The target was the HTH-type transcriptional regulator SarZ.

Target sequence: MNDKYIVHFMSKTKKKMIKFIQKELAENNLKEIDPSYGNILTALYESNKPLTMNEIVKKTSKDKSTITALVKKLLDLGYVKKFKSTEDNRVTFIVLTEKAEGIKETYTKISKNLNKTVYSGFSDSEKKVFLDLLKRINDNLNNI

Starting binder sequence: MTDKEINKAVKELQKEYPEELKGLDVPQLRKLFKKFEKMAREKYGDEKLTSEKFELASWQVWLRRDKEAKAKQ

Co-folded model of the target and the binder:
Amino acid sequence: MNDKYIVHFMSKTKKKMIKFIQKELAENNLKEIDPSYGNILTALYESNKPLTMNEIVKKTSKDKSTITALVKKLLDLGYVKKFKSTEDNRVTFIVLTEKAEGIKETYTKISKNLNKTVYSGFSDSEKKVFLDLLKRINDNLNNI
Amino acid sequence: MTDKEINKAVKELQKEYPEELKGLDVPQLRKLFKKFEKMAREKYGDEKLTSEKFELASWQVWLRRDKEAKAKQ
Repeated sequence: MNDKYIVHFMSKTKKKMIKFIQKELAENNLKEIDPSYGNILTALYESNKPLTMNEIVKKTSKDKSTITALVKKLLDLGYVKKFKSTEDNRVTFIVLTEKAEGIKETYTKISKNLNKTVYSGFSDSEKKVFLDLLKRINDNLNNI
Repeated sequence: MTDKEINKAVKELQKEYPEELKGLDVPQLRKLFKKFEKMAREKYGDEKLTSEKFELASWQVWLRRDKEAKAKQ
């Protein structure tokens, strides 16, 4: 593999992971969930409390307009509810609904299946080195 | 019931049952808020409460308490 093709290779790998997730969602009768919702759902499932829009933006590292659009889709599908802070009308909280809690185990299983597939044949040390190097690439891009 | 009356009822219930609110995650809190809603309907009458308004008030009151607890750390 030539090192000048890093953008192409990462893009191709991401597309394969998205296809895997889409197939798993369809097989579990969750076709209405787009893989792009995943970071928001993960952030909310991992939280013990409702999150503000700003907290979701920070946790997902996506821009605010993208998060606003994705939250709207999750609202429309009934996976989240939103409400204003009583102390600051500019602050919006997002909380998972009962519908979202009902699919949590299936959603977690799909995520686990992706990880198992992606790391198949990796030793623990290979996985650690890979993740460290990927983080280093991300850090090198923070100055732009 | 007005939004103020719902908020007051929620505050009273969460204050009366402080131990039941400890250490709960989101789905556990939602279940407890539904139990509190049933208690409120028994006291004030079924037609006087909107479930959506009661749930939203429950989250707002709980979040204020959580924020105040963290400010004391």

All structures and binding effects described here were predicted by computation, and none was measured.

Round 1 made the replacements P18E/L63W. The binder's Pro18, in helix 1, had no steady contact with SarZ, while Leu63, in helix 3, lay against target Pro50, Phe83 and Phe93. Computed binding went up, and the variant became the running best. Glu18 stayed out of the interface, whereas Trp63 covered target Pro50, Thr52 and Phe93. Nearby, binder Val26 gained contact with target Pro50, and binder Arg64 lost a hydrogen bond to target Thr86. The broad indole ring probably suited this largely nonpolar patch, although neither replacement was tested alone.

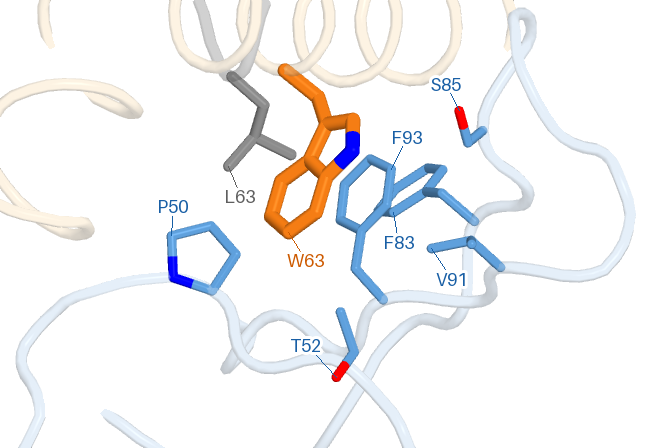
L63W, with the old side chain gray, the new one orange, and target residues including Pro50, Thr52 and Phe93 blue. Here and below, any dashes link polar atoms that lie close in one sampled model; the text goes by what most predictions agree on, which may be fewer bonds.

Round 2 tried P27H/L56W/R64Y. Pro27, in helix 2, touched target Glu101; in helix 3, Leu56 rested on target Phe83 and Arg64 formed a salt bridge with target Glu87. The combination was predicted to be harmful. His27 and Trp56 kept the same partners, while Tyr64 hydrogen-bonded to target Ser85 and lay against Glu87 and Phe93. The salt bridge was gone, as was the contact of binder Trp59 with target Phe93, but no single cause could be identified.

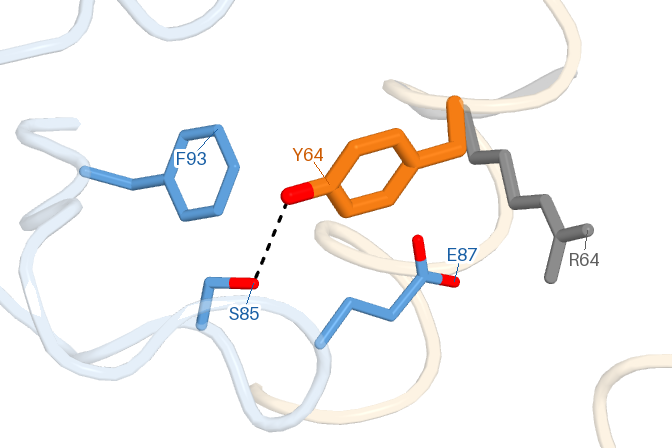
R64Y beside target Ser85, Glu87 and Phe93, with the old binder laid onto the new pose.

In round 3, P27K alone changed the proline that touched target Glu101. Computed binding went down. The binder could not be placed reliably, so there was no evidence that lysine paired with the glutamate. Proline restricts the backbone and often fits near the start of a helix, which may have mattered more than a complementary charge.

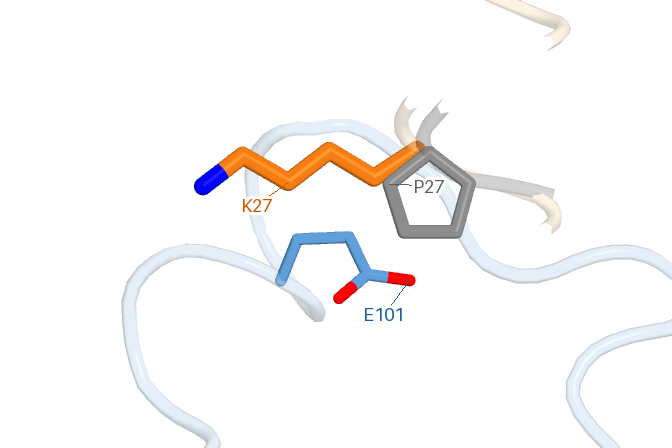
P27K beside target Glu101.

Round 4 introduced R30L/K34Y into helix 2. Arg30 hydrogen-bonded to the backbone of target Leu96 and leaned on Thr97 and Glu98, while Lys34 made a salt bridge with that same Glu98. Computed binding fell sharply, and no dependable bound structure emerged. A leucine side chain cannot donate a hydrogen bond and tyrosine has no positive charge, so either loss could have contributed.

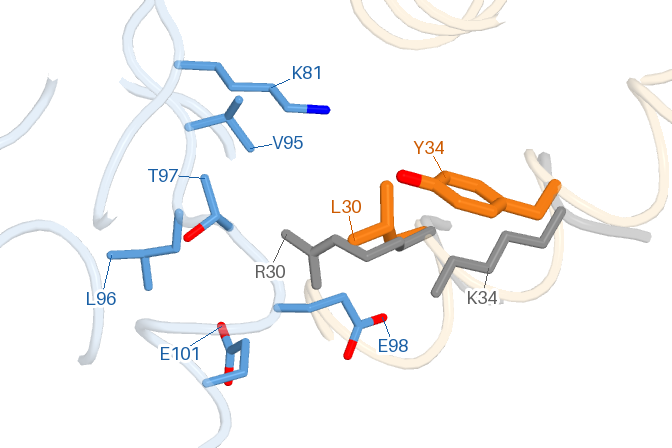
R30L/K34Y near target Leu96, Thr97 and Glu98.

Round 5 combined R30L/L56A/R64K, at binder positions that met the target's Leu96 backbone, Phe83 and Glu87, respectively. These replacements were predicted to be very harmful, and the binder's position became uncertain. Lysine preserved the charge at position 64, making the missing hydrogen-bond donor at 30 and the shortened side chain at 56 the likelier causes.

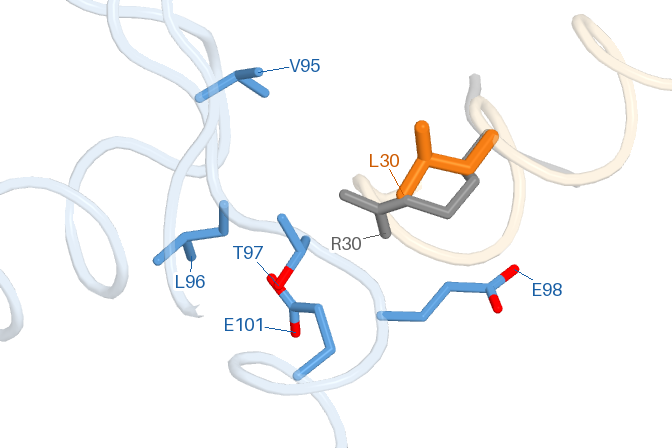
R30L near target Val95, Leu96, Thr97, Glu98 and Glu101.

Round 6 tested W59Y/R64K in helix 3. Trp59 sat on a hydrophobic patch formed by target Pro50, Phe83, Phe93 and Val95, and Arg64 paired with target Glu87. Computed binding declined. Lys64 preserved the salt bridge, but Tyr59 no longer reached target Pro50, suggesting that the smaller ring covered the patch less well.

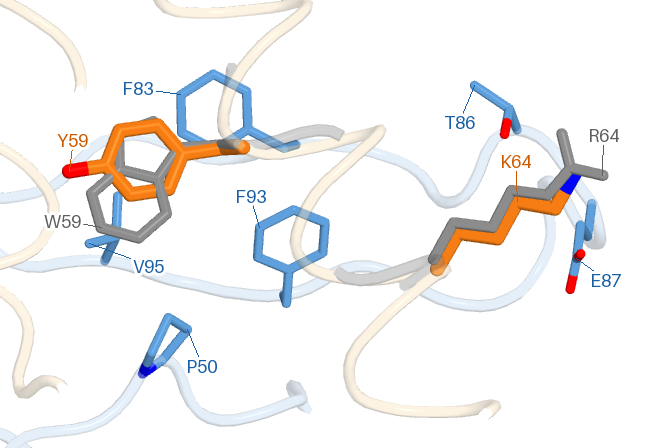
W59Y/R64K with target Pro50, Phe83, Glu87, Phe93 and Val95.

Round 7 applied W59Y by itself to the tryptophan on that patch. This time computed binding dropped steeply, with no trustworthy placement of the binder. The single replacement showed a predicted preference for tryptophan over tyrosine here. The contacts did not explain why the loss had been milder alongside R64K.

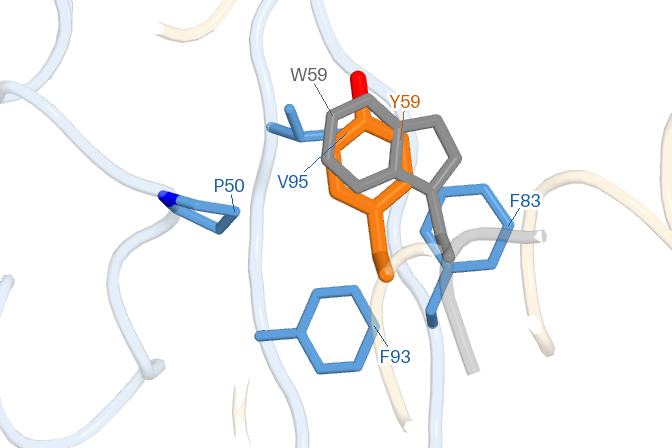
W59Y among target Pro50, Phe83, Phe93 and Val95.

Round 8 brought together P27I/E55A/L56V. Pro27 touched target Glu101, Glu55 in helix 3 formed a salt bridge with target Lys81, and Leu56 contacted target Phe83. The set was predicted to be strongly harmful and left the new contacts unresolved. Removing the charge pair may have hurt, as may losing the proline or putting valine, a β-branched residue, within a helix.

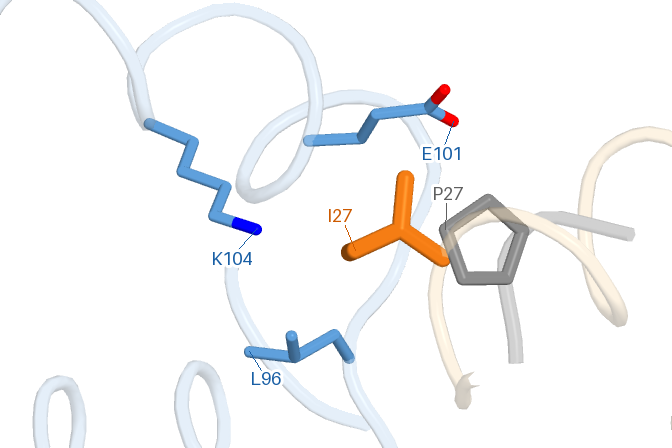
P27I near target Leu96, Glu101 and Lys104.

In round 9 the replacements were R30E/L56A/Q60R. Arg30 lay along target Leu96 to Glu98, and Leu56 on target Phe83; Gln60, in helix 3, hydrogen-bonded to the backbone of target Lys84 and touched Thr86. Computed binding went far down, without a reliable model of the complex. Glu30 may have been repelled by target Glu98, and the hydrogen bonds to the target backbone were also at risk.

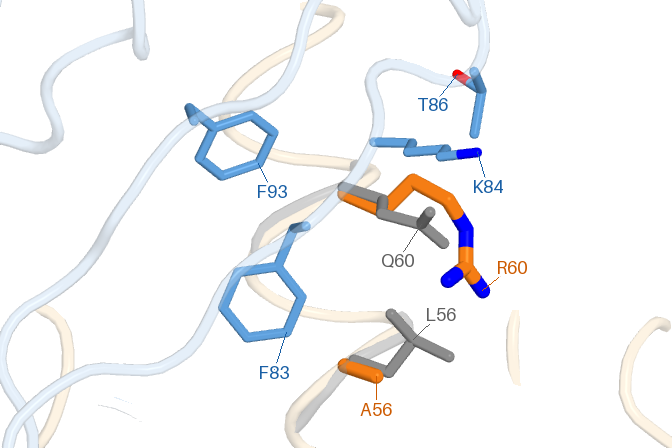
Q60R and L56A near target Phe83, Lys84, Thr86 and Phe93, with the variant laid onto the earlier design's pose.

Round 10 altered helix 3 with W62V/R64Y. Trp62 touched target Pro50, and Arg64 still paired with target Glu87. Computed binding was essentially unchanged, so the round 1 design remained the running best. Val62 made no steady contact, and Tyr64 lay against Glu87 without a salt bridge. The original interactions were apparently dispensable, though new ones, including a hydrogen bond from binder Gln60 to target Ser85, may have compensated.

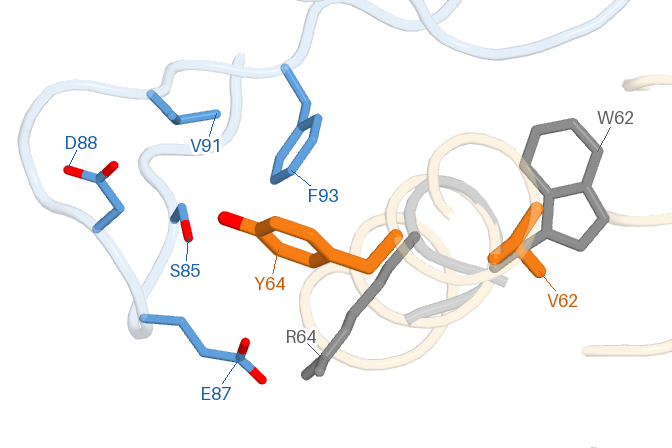
R64Y and W62V with target Ser85, Glu87 and Phe93, the old binder laid onto the new pose.

Round 11 tried R30V/L56F/E68M. Arg30 bonded to the target's Leu96 backbone, Leu56 touched target Phe83, and Glu68, in helix 3, sat near the like-charged target Glu87. The predicted effect was very harmful, and the bound arrangement was unclear. Any relief of charge repulsion seemed to be outweighed, perhaps because the short Val30 side chain offered no hydrogen bond.

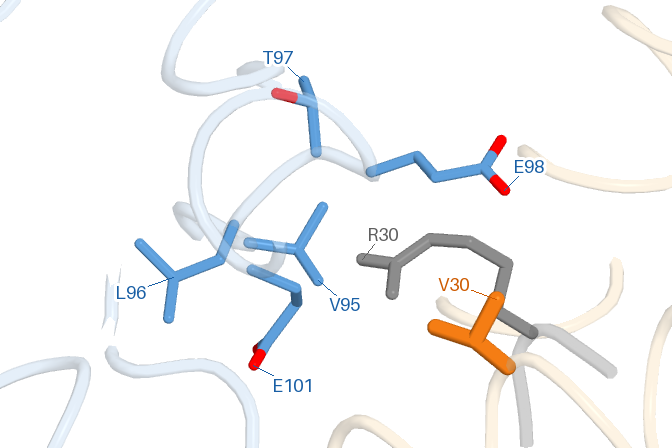
R30V near target Leu96, Thr97 and Glu98.

Round 12 made the single replacement L56K, where leucine had rested on target Phe83. Computed binding rose greatly, and Lys56 was carried forward in the new running best. Lysine lay against the same ring, so the contacts did not explain the gain. Its methylene groups plausibly preserved the packing while its charged tip suited a partly exposed position better than leucine did.

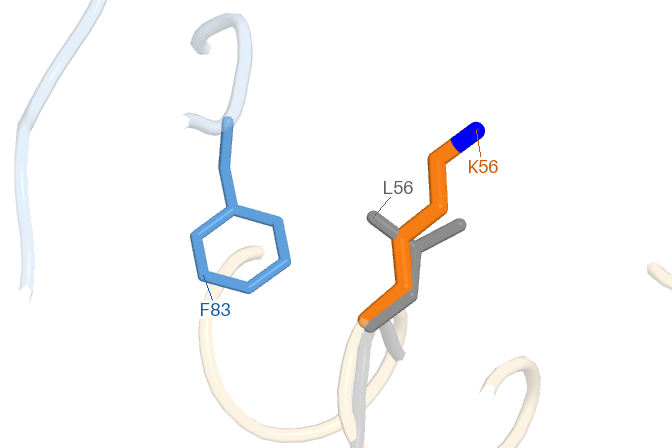
L56K beside target Phe83.

Round 13 exchanged two helix 3 tryptophans through W59M/W63Y. Both touched target Pro50 and Phe93, with Trp59 also reaching target Phe83 and Val95, and Trp63 target Thr52. A large fall in computed binding followed, and no convincing complex was obtained. The smaller side chains probably covered the nonpolar surface poorly, although their separate effects were unknown.

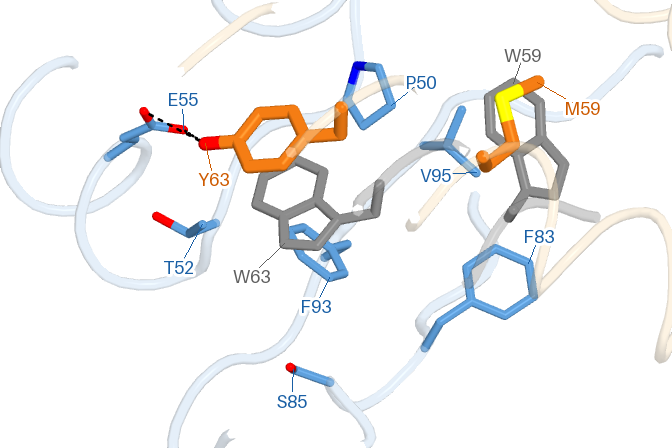
W59M/W63Y with target Pro50, Thr52, Phe83, Phe93 and Val95.

Round 14 returned to helix 2 with R30W/K34H/K35L. Arg30 bonded to the backbone of target Leu96, Lys34 paired with target Glu98, and Lys35 had no steady partner on SarZ. The set was predicted to be helpful, and all three replacements entered the running best. Trp30 retained the backbone hydrogen bond and the contacts with target Thr97 and Glu98, and also reached Lys81 and Val95. His34 hydrogen-bonded to target Glu98, while Leu35 remained outside the interface. Unlike the leucine, glutamate and valine tried at position 30, tryptophan combines an NH donor with a broad surface. That may explain the gain, but its contribution was not isolated.

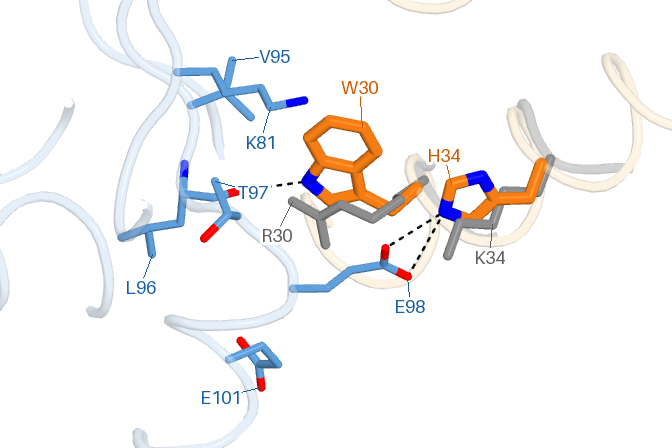
R30W/K34H with target Lys81, Val95, Leu96, Thr97 and Glu98.

Round 15 tested L24V/D25S/K67L. In the loop before helix 2, Leu24 had no steady target contact and Asp25 only grazed target Asn48; Lys67, in helix 3, brushed target Glu87. Computed binding went down heavily, and the binder had no well-defined position. Such faint contacts did not account for the loss, which might instead have reflected a change in the loop's shape.

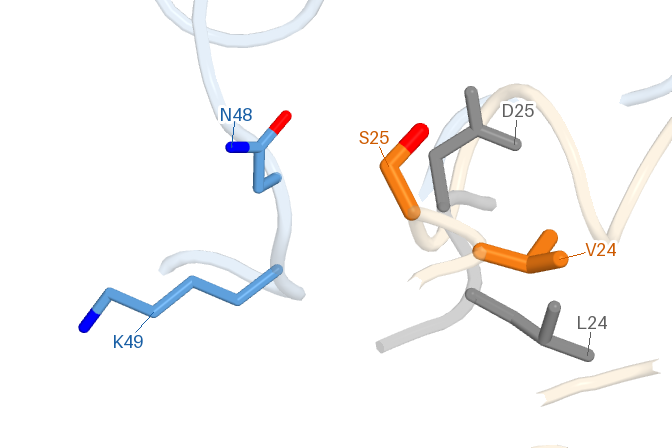
L24V/D25S near target Asn48 and Lys49.

Round 16 introduced D25L/W30I/W63L. Asp25 lay at the edge of target Asn48, Trp30 spanned target Lys81 and Val95 to Glu98, and Trp63 covered target Pro50, Thr52, Ser85 and Phe93. Together the replacements were predicted to be severely harmful, and no new contacts could be assigned. Removing both indole rings probably cost packing surface as well as the hydrogen bond to target Leu96, and the loop change may have added to this.

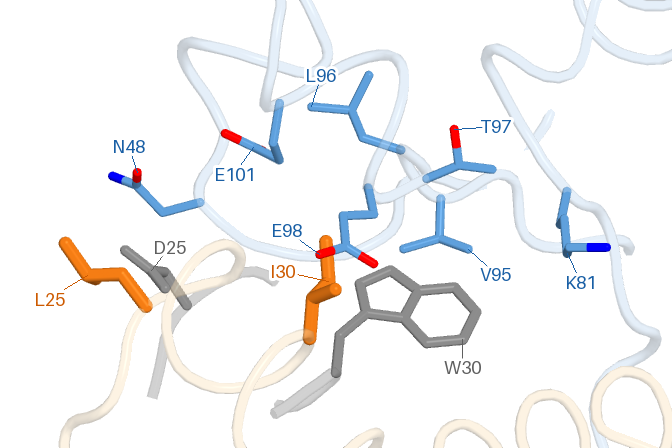
D25L/W30I with target Asn48, Lys81, Val95, Leu96 and Glu98.

Round 17 paired L24D/W59F, changing the loop leucine that had no steady target contact and the tryptophan on target Pro50, Phe83, Phe93 and Val95. Computed binding dropped far below that of the running best. Asp24 gained a salt bridge with target Lys49 and Phe59 kept the tryptophan's partners, but neighboring contacts shifted. Despite some gains elsewhere, binder Trp30 lost target Val95 and binder Trp63 lost target Pro50. Either the smaller ring or the altered loop may have changed how the helices sat.

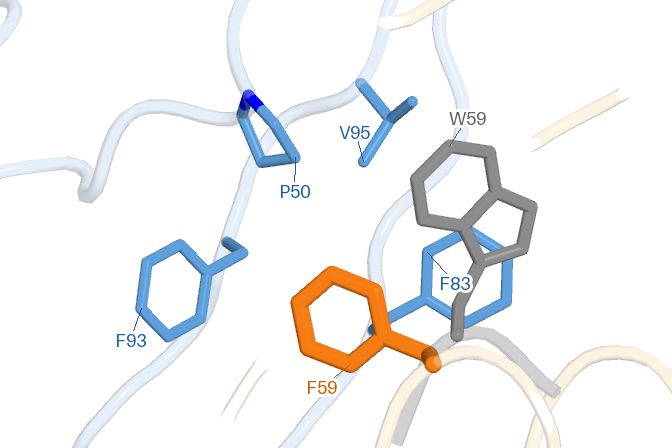
W59F among target Pro50, Phe83, Phe93 and Val95.

The best design overall came from round 14 and carried P18E/R30W/K34H/K35L/L56K/L63W. Its computed binding was far above that of the starting binder, and its interface was modelled with confidence.

Final binder sequence: MTDKEINKAVKELQKEYEEELKGLDVPQLWKLFHLFEKMAREKYGDEKLTSEKFEKASWQVWWRRDKEAKAKQ

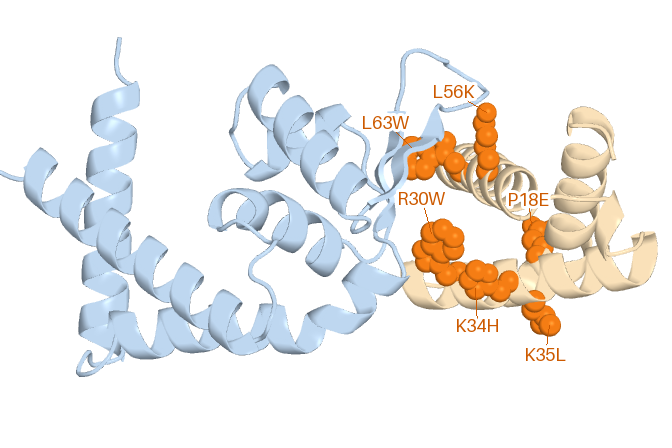
The final complex, with SarZ pale blue, the binder pale orange, and side chains that differ from the start as orange spheres.

The predictions favored a binder whose helix 3 laid Trp59 and Trp63 across the target's hydrophobic patch of Pro50, Phe83, Phe93 and Val95. Beside target Phe83, they strongly preferred lysine to leucine at binder position 56. Polar partners bordered the patch, with binder Glu55 pairing with target Lys81 and binder Gln60 bonding to the backbone of target Lys84, though neither was varied alone. On helix 2, the favored arrangement kept Val26 and Pro27, placed a large hydrogen-bond donor at position 30 for the target's Leu96 backbone, and offered target Glu98 a polar partner at position 34. Binder positions 62 and 64 appeared more tolerant. The predictions argued against smaller residues at 59 and lysine at 27 and, on the evidence of combined replacements only, against shrinking 56 or 63, removing the donor at 30, or altering the loop at Leu24 and Asp25.